How can a small protein grip a surface where hydrophobic side chains, charges and exposed backbone lie side by side? That was the problem posed by this site, a patch of strands and loops on an auto-transporter adhesin head GIN domain-containing protein from Pedobacter. The structures and binding effects that follow were all computed, and only experiments could confirm them.

The target sequence: MDPKSLYIMKPLAPSTKLSIYLEDRSAFDMDIQNTSKDTLILKRANHKDQIIVKGKISISVDPKIDIEILNVSRKGIKPIVRIYNHKSKVVDEVSDIK

The starting minibinder, 79 residues long: MSYVRVSYRAFDALMEAMIRIALEHPDRFARYADHFEQLKQQAREQIEEQLGQEDDGYFRLDARVFLELLLLYLEIKSQ

Backbone model:
């Protein structure tokens, strides 16, 4: 079955984060591409924080796990996020880290 | 409203092609970025309405949205 992909291309200003989950809190897969040399941090419950360098990583997201992608640098970053193998609506929101 | 049946594979390929232009030719893409985002959001809403339904690898998409995405791609690529 072909993947059904959703692409999120929201810019992240310094000290902001992108939060991602499904409305029904079910599992899904995602790719995260950091297009810049500045670092992003991937946060998810029950996992160590993971540094995302320039390039692409792919993860599987367990049910009821929210994803946060943090821009802790001083520069805007435009990550490209691909959501796939999802069965309900994606919620994606940019907010301040603090 | 008129709909077309679009394969998920073909739609993903179109999205990947547009993203490649955005990465390789950001100045060229910048003029069209808002329009692409608008069309992408409209397609996203229609895809999400059809999630969970039994399918044969195709979804129904507003024909205008699909046509505008194709025309946008061709216009940017012709630059």

The binder met the target mainly through two helices and the loop after them. Each variant was built on the best design so far and compared with it. Every swap names a binder residue.

## Variant 1: Y8N

Y8N, in the first helix, was predicted to strengthen binding greatly. Tyrosine had only rested against target K4. The smaller asparagine touched target D2, P3 and K4 and hydrogen-bonded to the D2 backbone, while binder D12 gained a salt bridge to target R82. A compact amide probably let the helix settle more snugly. This became the best design so far.

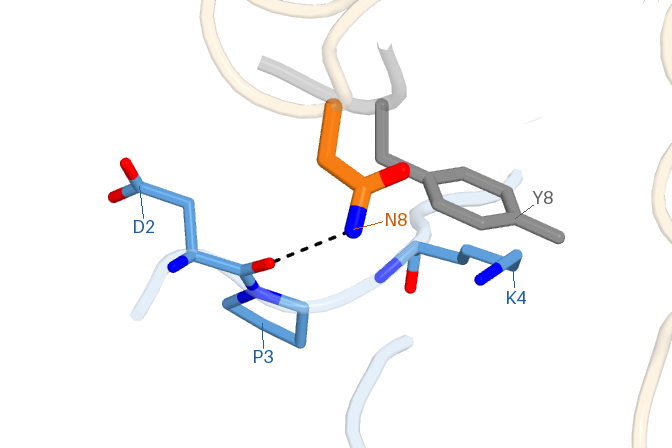
Y8N beside target D2, P3 and K4, with the old side chain gray, the new one orange and target residues blue. Only one of the repeated predictions is pictured each time, with dashes for its possible hydrogen bonds; the text goes by what most predictions agree on, which may be fewer bonds.

## Variant 2: L23N+E48L

L23N+E48L was predicted to bind far worse, with no reliable docked arrangement. L23 had packed against target T35 and I80, while E48, in the second helix, had hydrogen-bonded to the backbone of target V90. Losing either the hydrophobic contact or the polar one could have been responsible.

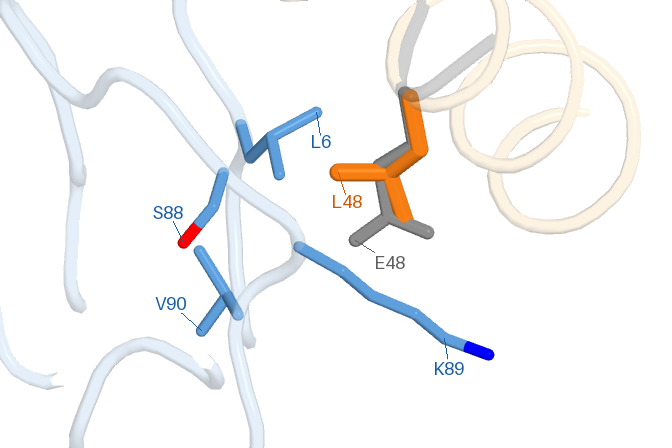
E48L overlaid on the earlier pose, near target L6, S88, K89 and V90.

## Variant 3: F11L+M15F

F11L+M15F was predicted to weaken binding sharply, leaving the placement uncertain. In the first helix, F11 had grazed target S5 and M15 had leaned on target Y7. A rigid ring may have fitted less well than flexible methionine, but neither swap was tested alone.

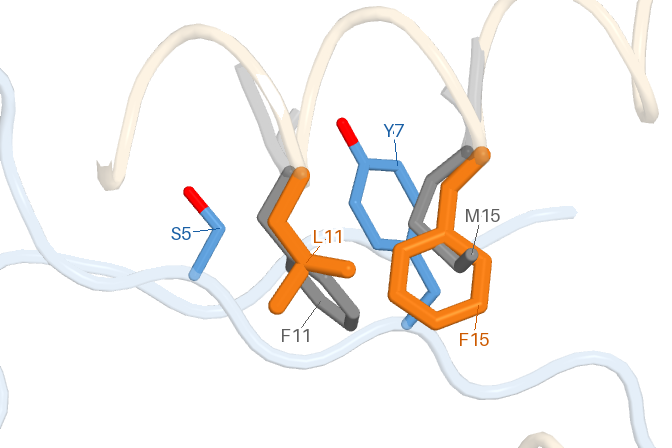
F11L+M15F beside target S5 and Y7.

## Variant 4: E48R+D56N

With E48R+D56N, the binder was predicted to bind much worse and had no convincing pose. Loop residue D56 had hardly touched target M1, whereas E48 had contacted target L6, K89 and V90. Suspicion therefore fell on arginine, a poor hydrogen-bond acceptor that would also bring positive charge near K89.

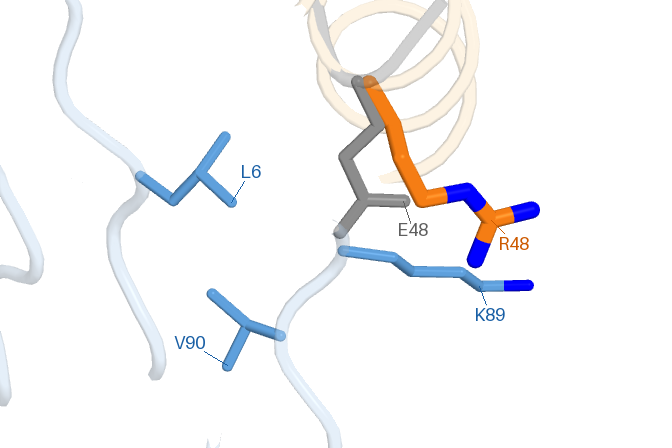
E48R overlaid on the earlier pose, near target L6, K89 and V90.

## Variant 5: D12E+I47A

D12E+I47A was predicted to weaken binding. The longer glutamate kept the salt bridge to target R82 but lost the hydrogen bond to target S5. Alanine, in the second helix, gave up isoleucine's packing on target K4 and L6. Both losses plausibly mattered.

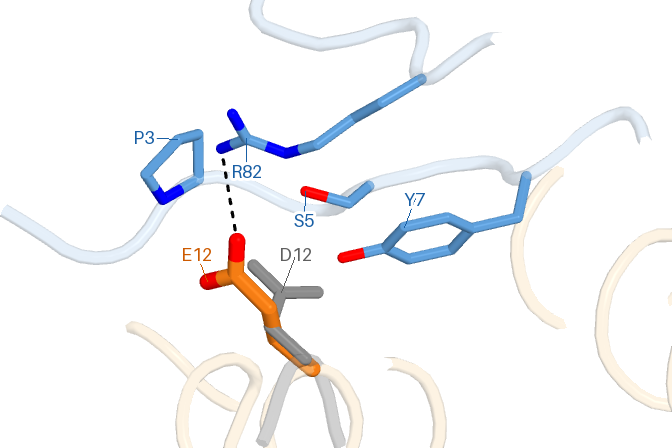
D12E among target P3, S5, Y7 and R82.

## Variant 6: E37Q

E37Q was predicted to bind far worse. Neither the acid nor the amide at this second-helix position touched the target consistently, so the contacts offered no explanation.

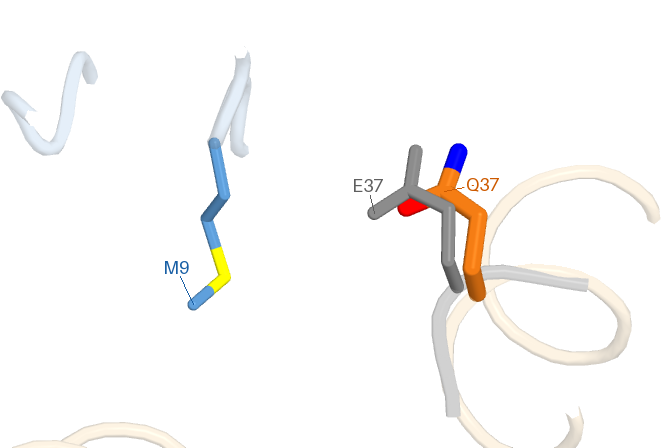
E37Q near target M9.

## Variant 7: Y58W+F59Y

For Y58W+F59Y, in a binder strand, the prediction was weaker binding. Both positions kept their contacts with target K4, and the new tyrosine hydrogen-bonded to the backbone of target S5. However, binder D12 lost its bridge to target R82, and binder F36 its packing on target M9. The local gain may have cost a better fit elsewhere.

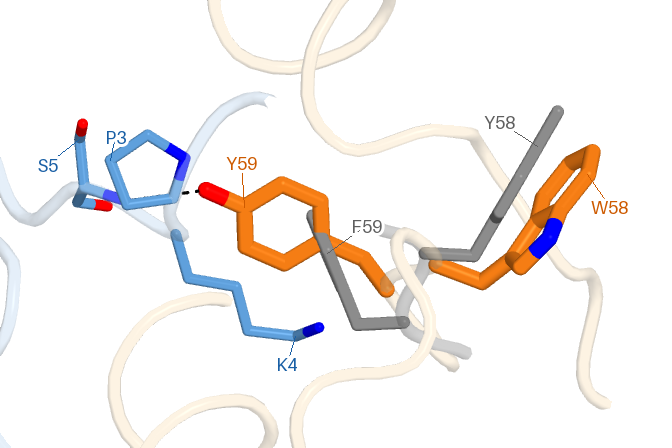
Y58W+F59Y beside target P3, K4 and S5.

## Variant 8: D12F

D12F was predicted to weaken binding severely, and no dependable pose emerged. A bulky, nonpolar ring could replace neither aspartate's hydrogen bond to target S5 nor its salt bridge to R82. Together with the glutamate variant, this suggested a spot suited to a short acid.

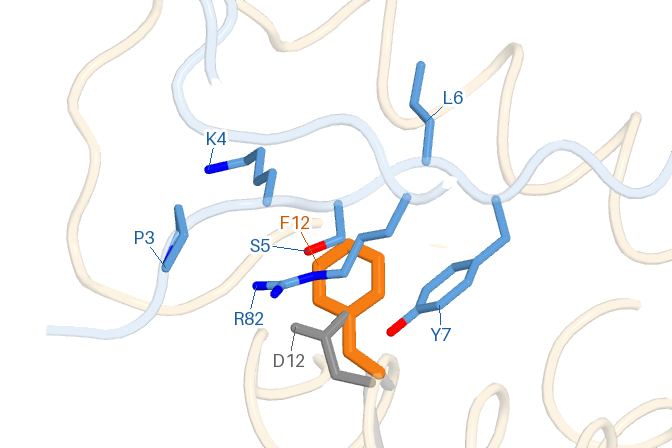
D12F overlaid on the earlier pose, near target P3 through Y7 and R82.

## Variant 9: L51V

L51V left predicted binding about the same. Valine touched target H86, K87 and S88 just as leucine had, so this loop position seemed to tolerate a smaller hydrophobe. Leucine stayed.

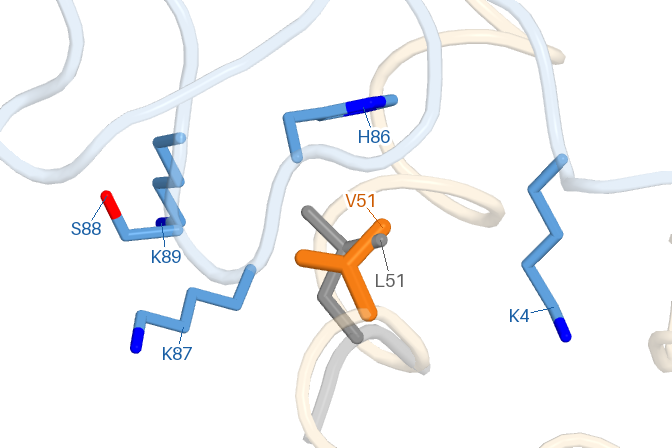
L51V beside target K4, H86, K87, S88 and K89.

## Variant 10: D55Q

D55Q was predicted to bind much worse. The loop aspartate had formed a salt bridge with target K4, which neutral glutamine only brushed. A backbone hydrogen bond from binder Y58 to K4 also vanished, suggesting that the charge pair helped hold this region in place.

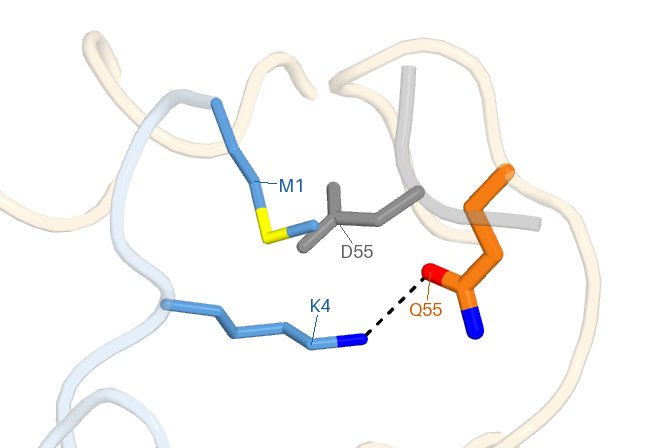
D55Q near target M1 and K4.

## Variant 11: K40L+E48Q

K40L+E48Q, both in the second helix, was predicted to strengthen binding. Lysine had hydrogen-bonded to the backbone of target Y7 and touched M9; leucine instead packed on Y7. Glutamine preserved glutamate's contacts, including the hydrogen bond to the target V90 backbone.

Around target Y7, binder F11 gained packing and D12 a hydrogen bond, while E16 lost its contacts. A more hydrophobic setting for that ring may have helped, though neither swap could be credited alone. Both were carried forward in the best design so far.

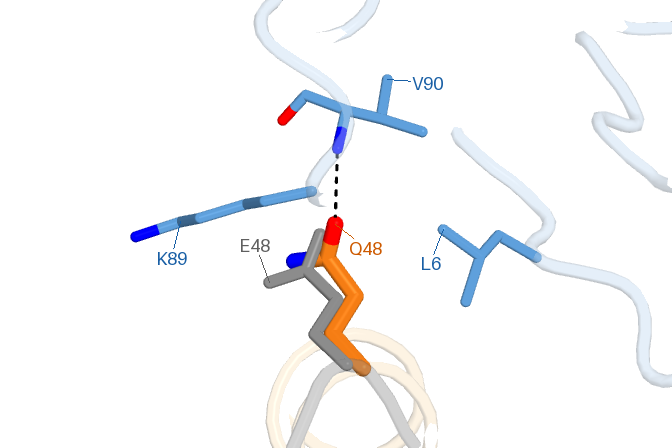
E48Q beside target L6, K89 and V90.

## Variant 12: L23F+R28I

L23F+R28I made little difference to predicted binding and was not kept. Phenylalanine retained leucine's contacts with target T35 and K54 and also reached Q33, N34 and G55. Position 28, in the second helix, made no lasting target contact either way. The wider footprint brought no evident net benefit.

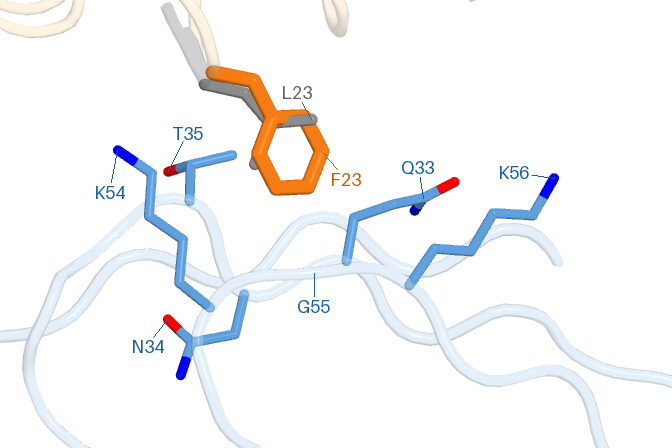
L23F beside target Q33, N34, T35, K54, G55 and K56.

## Variant 13: E37Q

On this background, E37Q was predicted to bind about equally well and was set aside. Glutamate now packed on target M9, and glutamine touched both M9 and P11. The contrast with its earlier large penalty suggested that the effect depended on surrounding residues, such as binder positions 40 and 48.

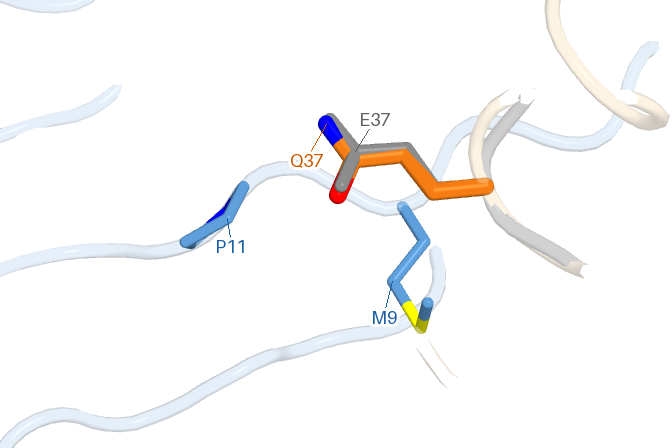
E37Q beside target M9 and P11.

## Variant 14: D12F+R44L

D12F+R44L was predicted to bind far worse, with no trustworthy placement. Beyond removing D12's polar contacts, it sacrificed a second-helix arginine that packed on target L6 and I8, hydrogen-bonded to the V90 backbone and paired with D92. Since D12F alone had already carried a heavy predicted cost, the share due to R44L remained unknown.

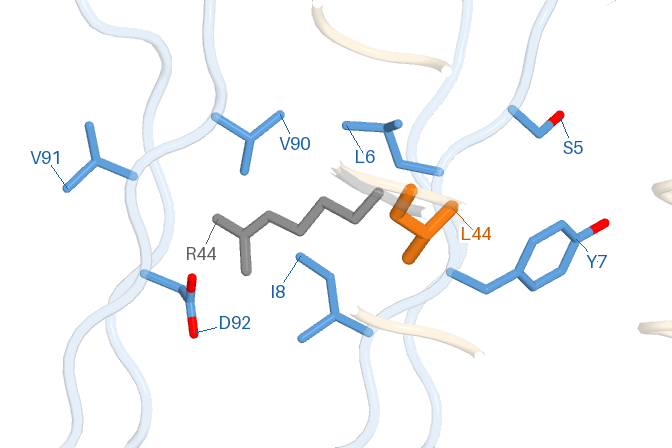
R44L overlaid on the earlier pose, near target S5 through I8 and V90 through D92.

## Variant 15: E37Q+F59L

Predicted binding was essentially unchanged by E37Q+F59L, which was not adopted. Glutamine again reached target P11, and leucine packed on target K4 as phenylalanine had. An aromatic ring therefore seemed dispensable at position 59.

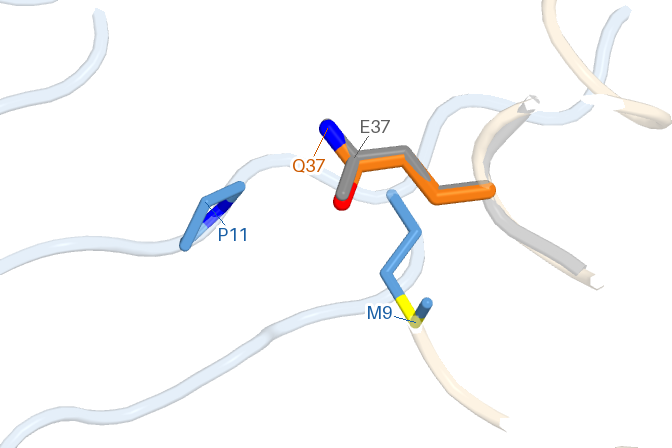
E37Q next to target M9 and P11.

## Variant 16: L51V

L51V, on the updated design, was again predicted to bind about as well. Valine kept target H86 and traded S88 for K87, while binder R9 lost its salt bridge to target D2. These shifts apparently mattered little overall, and leucine remained.

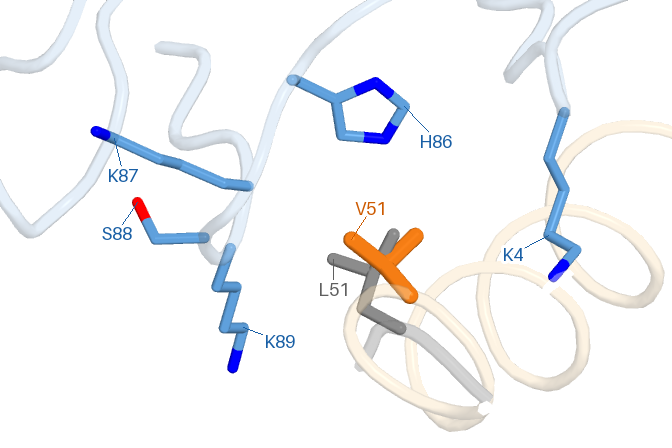
L51V near target K4 and H86 through K89.

## Variant 17: E37Q+D56G

E37Q+D56G had no appreciable effect on predicted binding and was not retained. Glutamine touched target M9 and P11, while glycine, like the aspartate it replaced, only skimmed target M1. The side chain at position 56 appeared to contribute little.

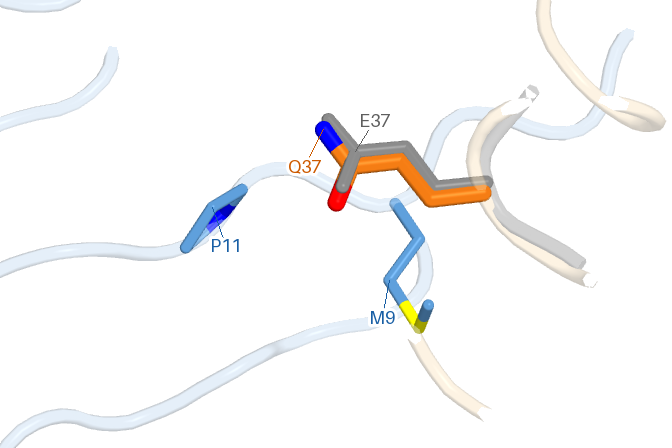
E37Q alongside target M9 and P11.

## The final design and its interface

The best design overall carried Y8N+K40L+E48Q. It was predicted to bind far better than the start, with a confidently modelled interface.

Its sequence: MSYVRVSNRAFDALMEAMIRIALEHPDRFARYADHFEQLLQQAREQIQEQLGQEDDGYFRLDARVFLELLLLYLEIKSQ

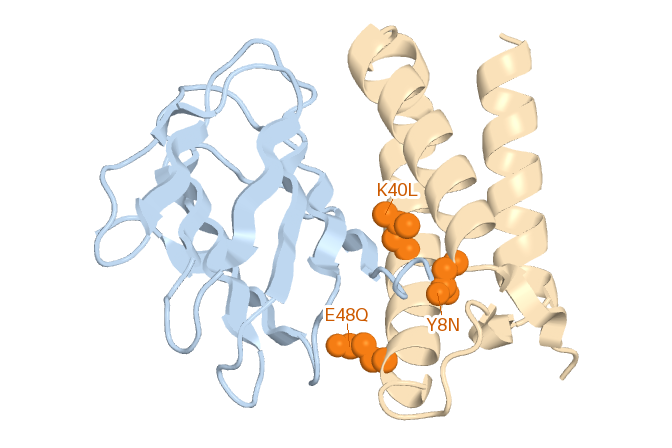
The final complex, with the target pale blue, the binder pale orange and side chains that differ from the start as orange spheres.

The predictions favored closely matched polar groups around the start of the target chain: a small amide at binder position 8 for the target D2 backbone, a short acid at 12 for S5, Y7 and R82, and an acid at 55 for K4. Hydrophobic binder residues F11, M15, I19 and L40 surrounded target Y7, while I47 covered K4 and L6.

Along the target's V90 strand, the favored design kept arginine at binder position 44, paired with target D92, and a backbone hydrogen-bonding partner at 48, glutamine or the earlier glutamate. Support for these came from their contacts and from paired swaps. Binder positions 51, 56 and 59 tolerated smaller residues, while tolerance at 37 depended on context.

Above all, the predictions argued against a bulky hydrophobe at 12 or loss of the charge at 55 and, less certainly, against leucine or arginine at 48. Extra contacts alone did not ensure stronger predicted binding.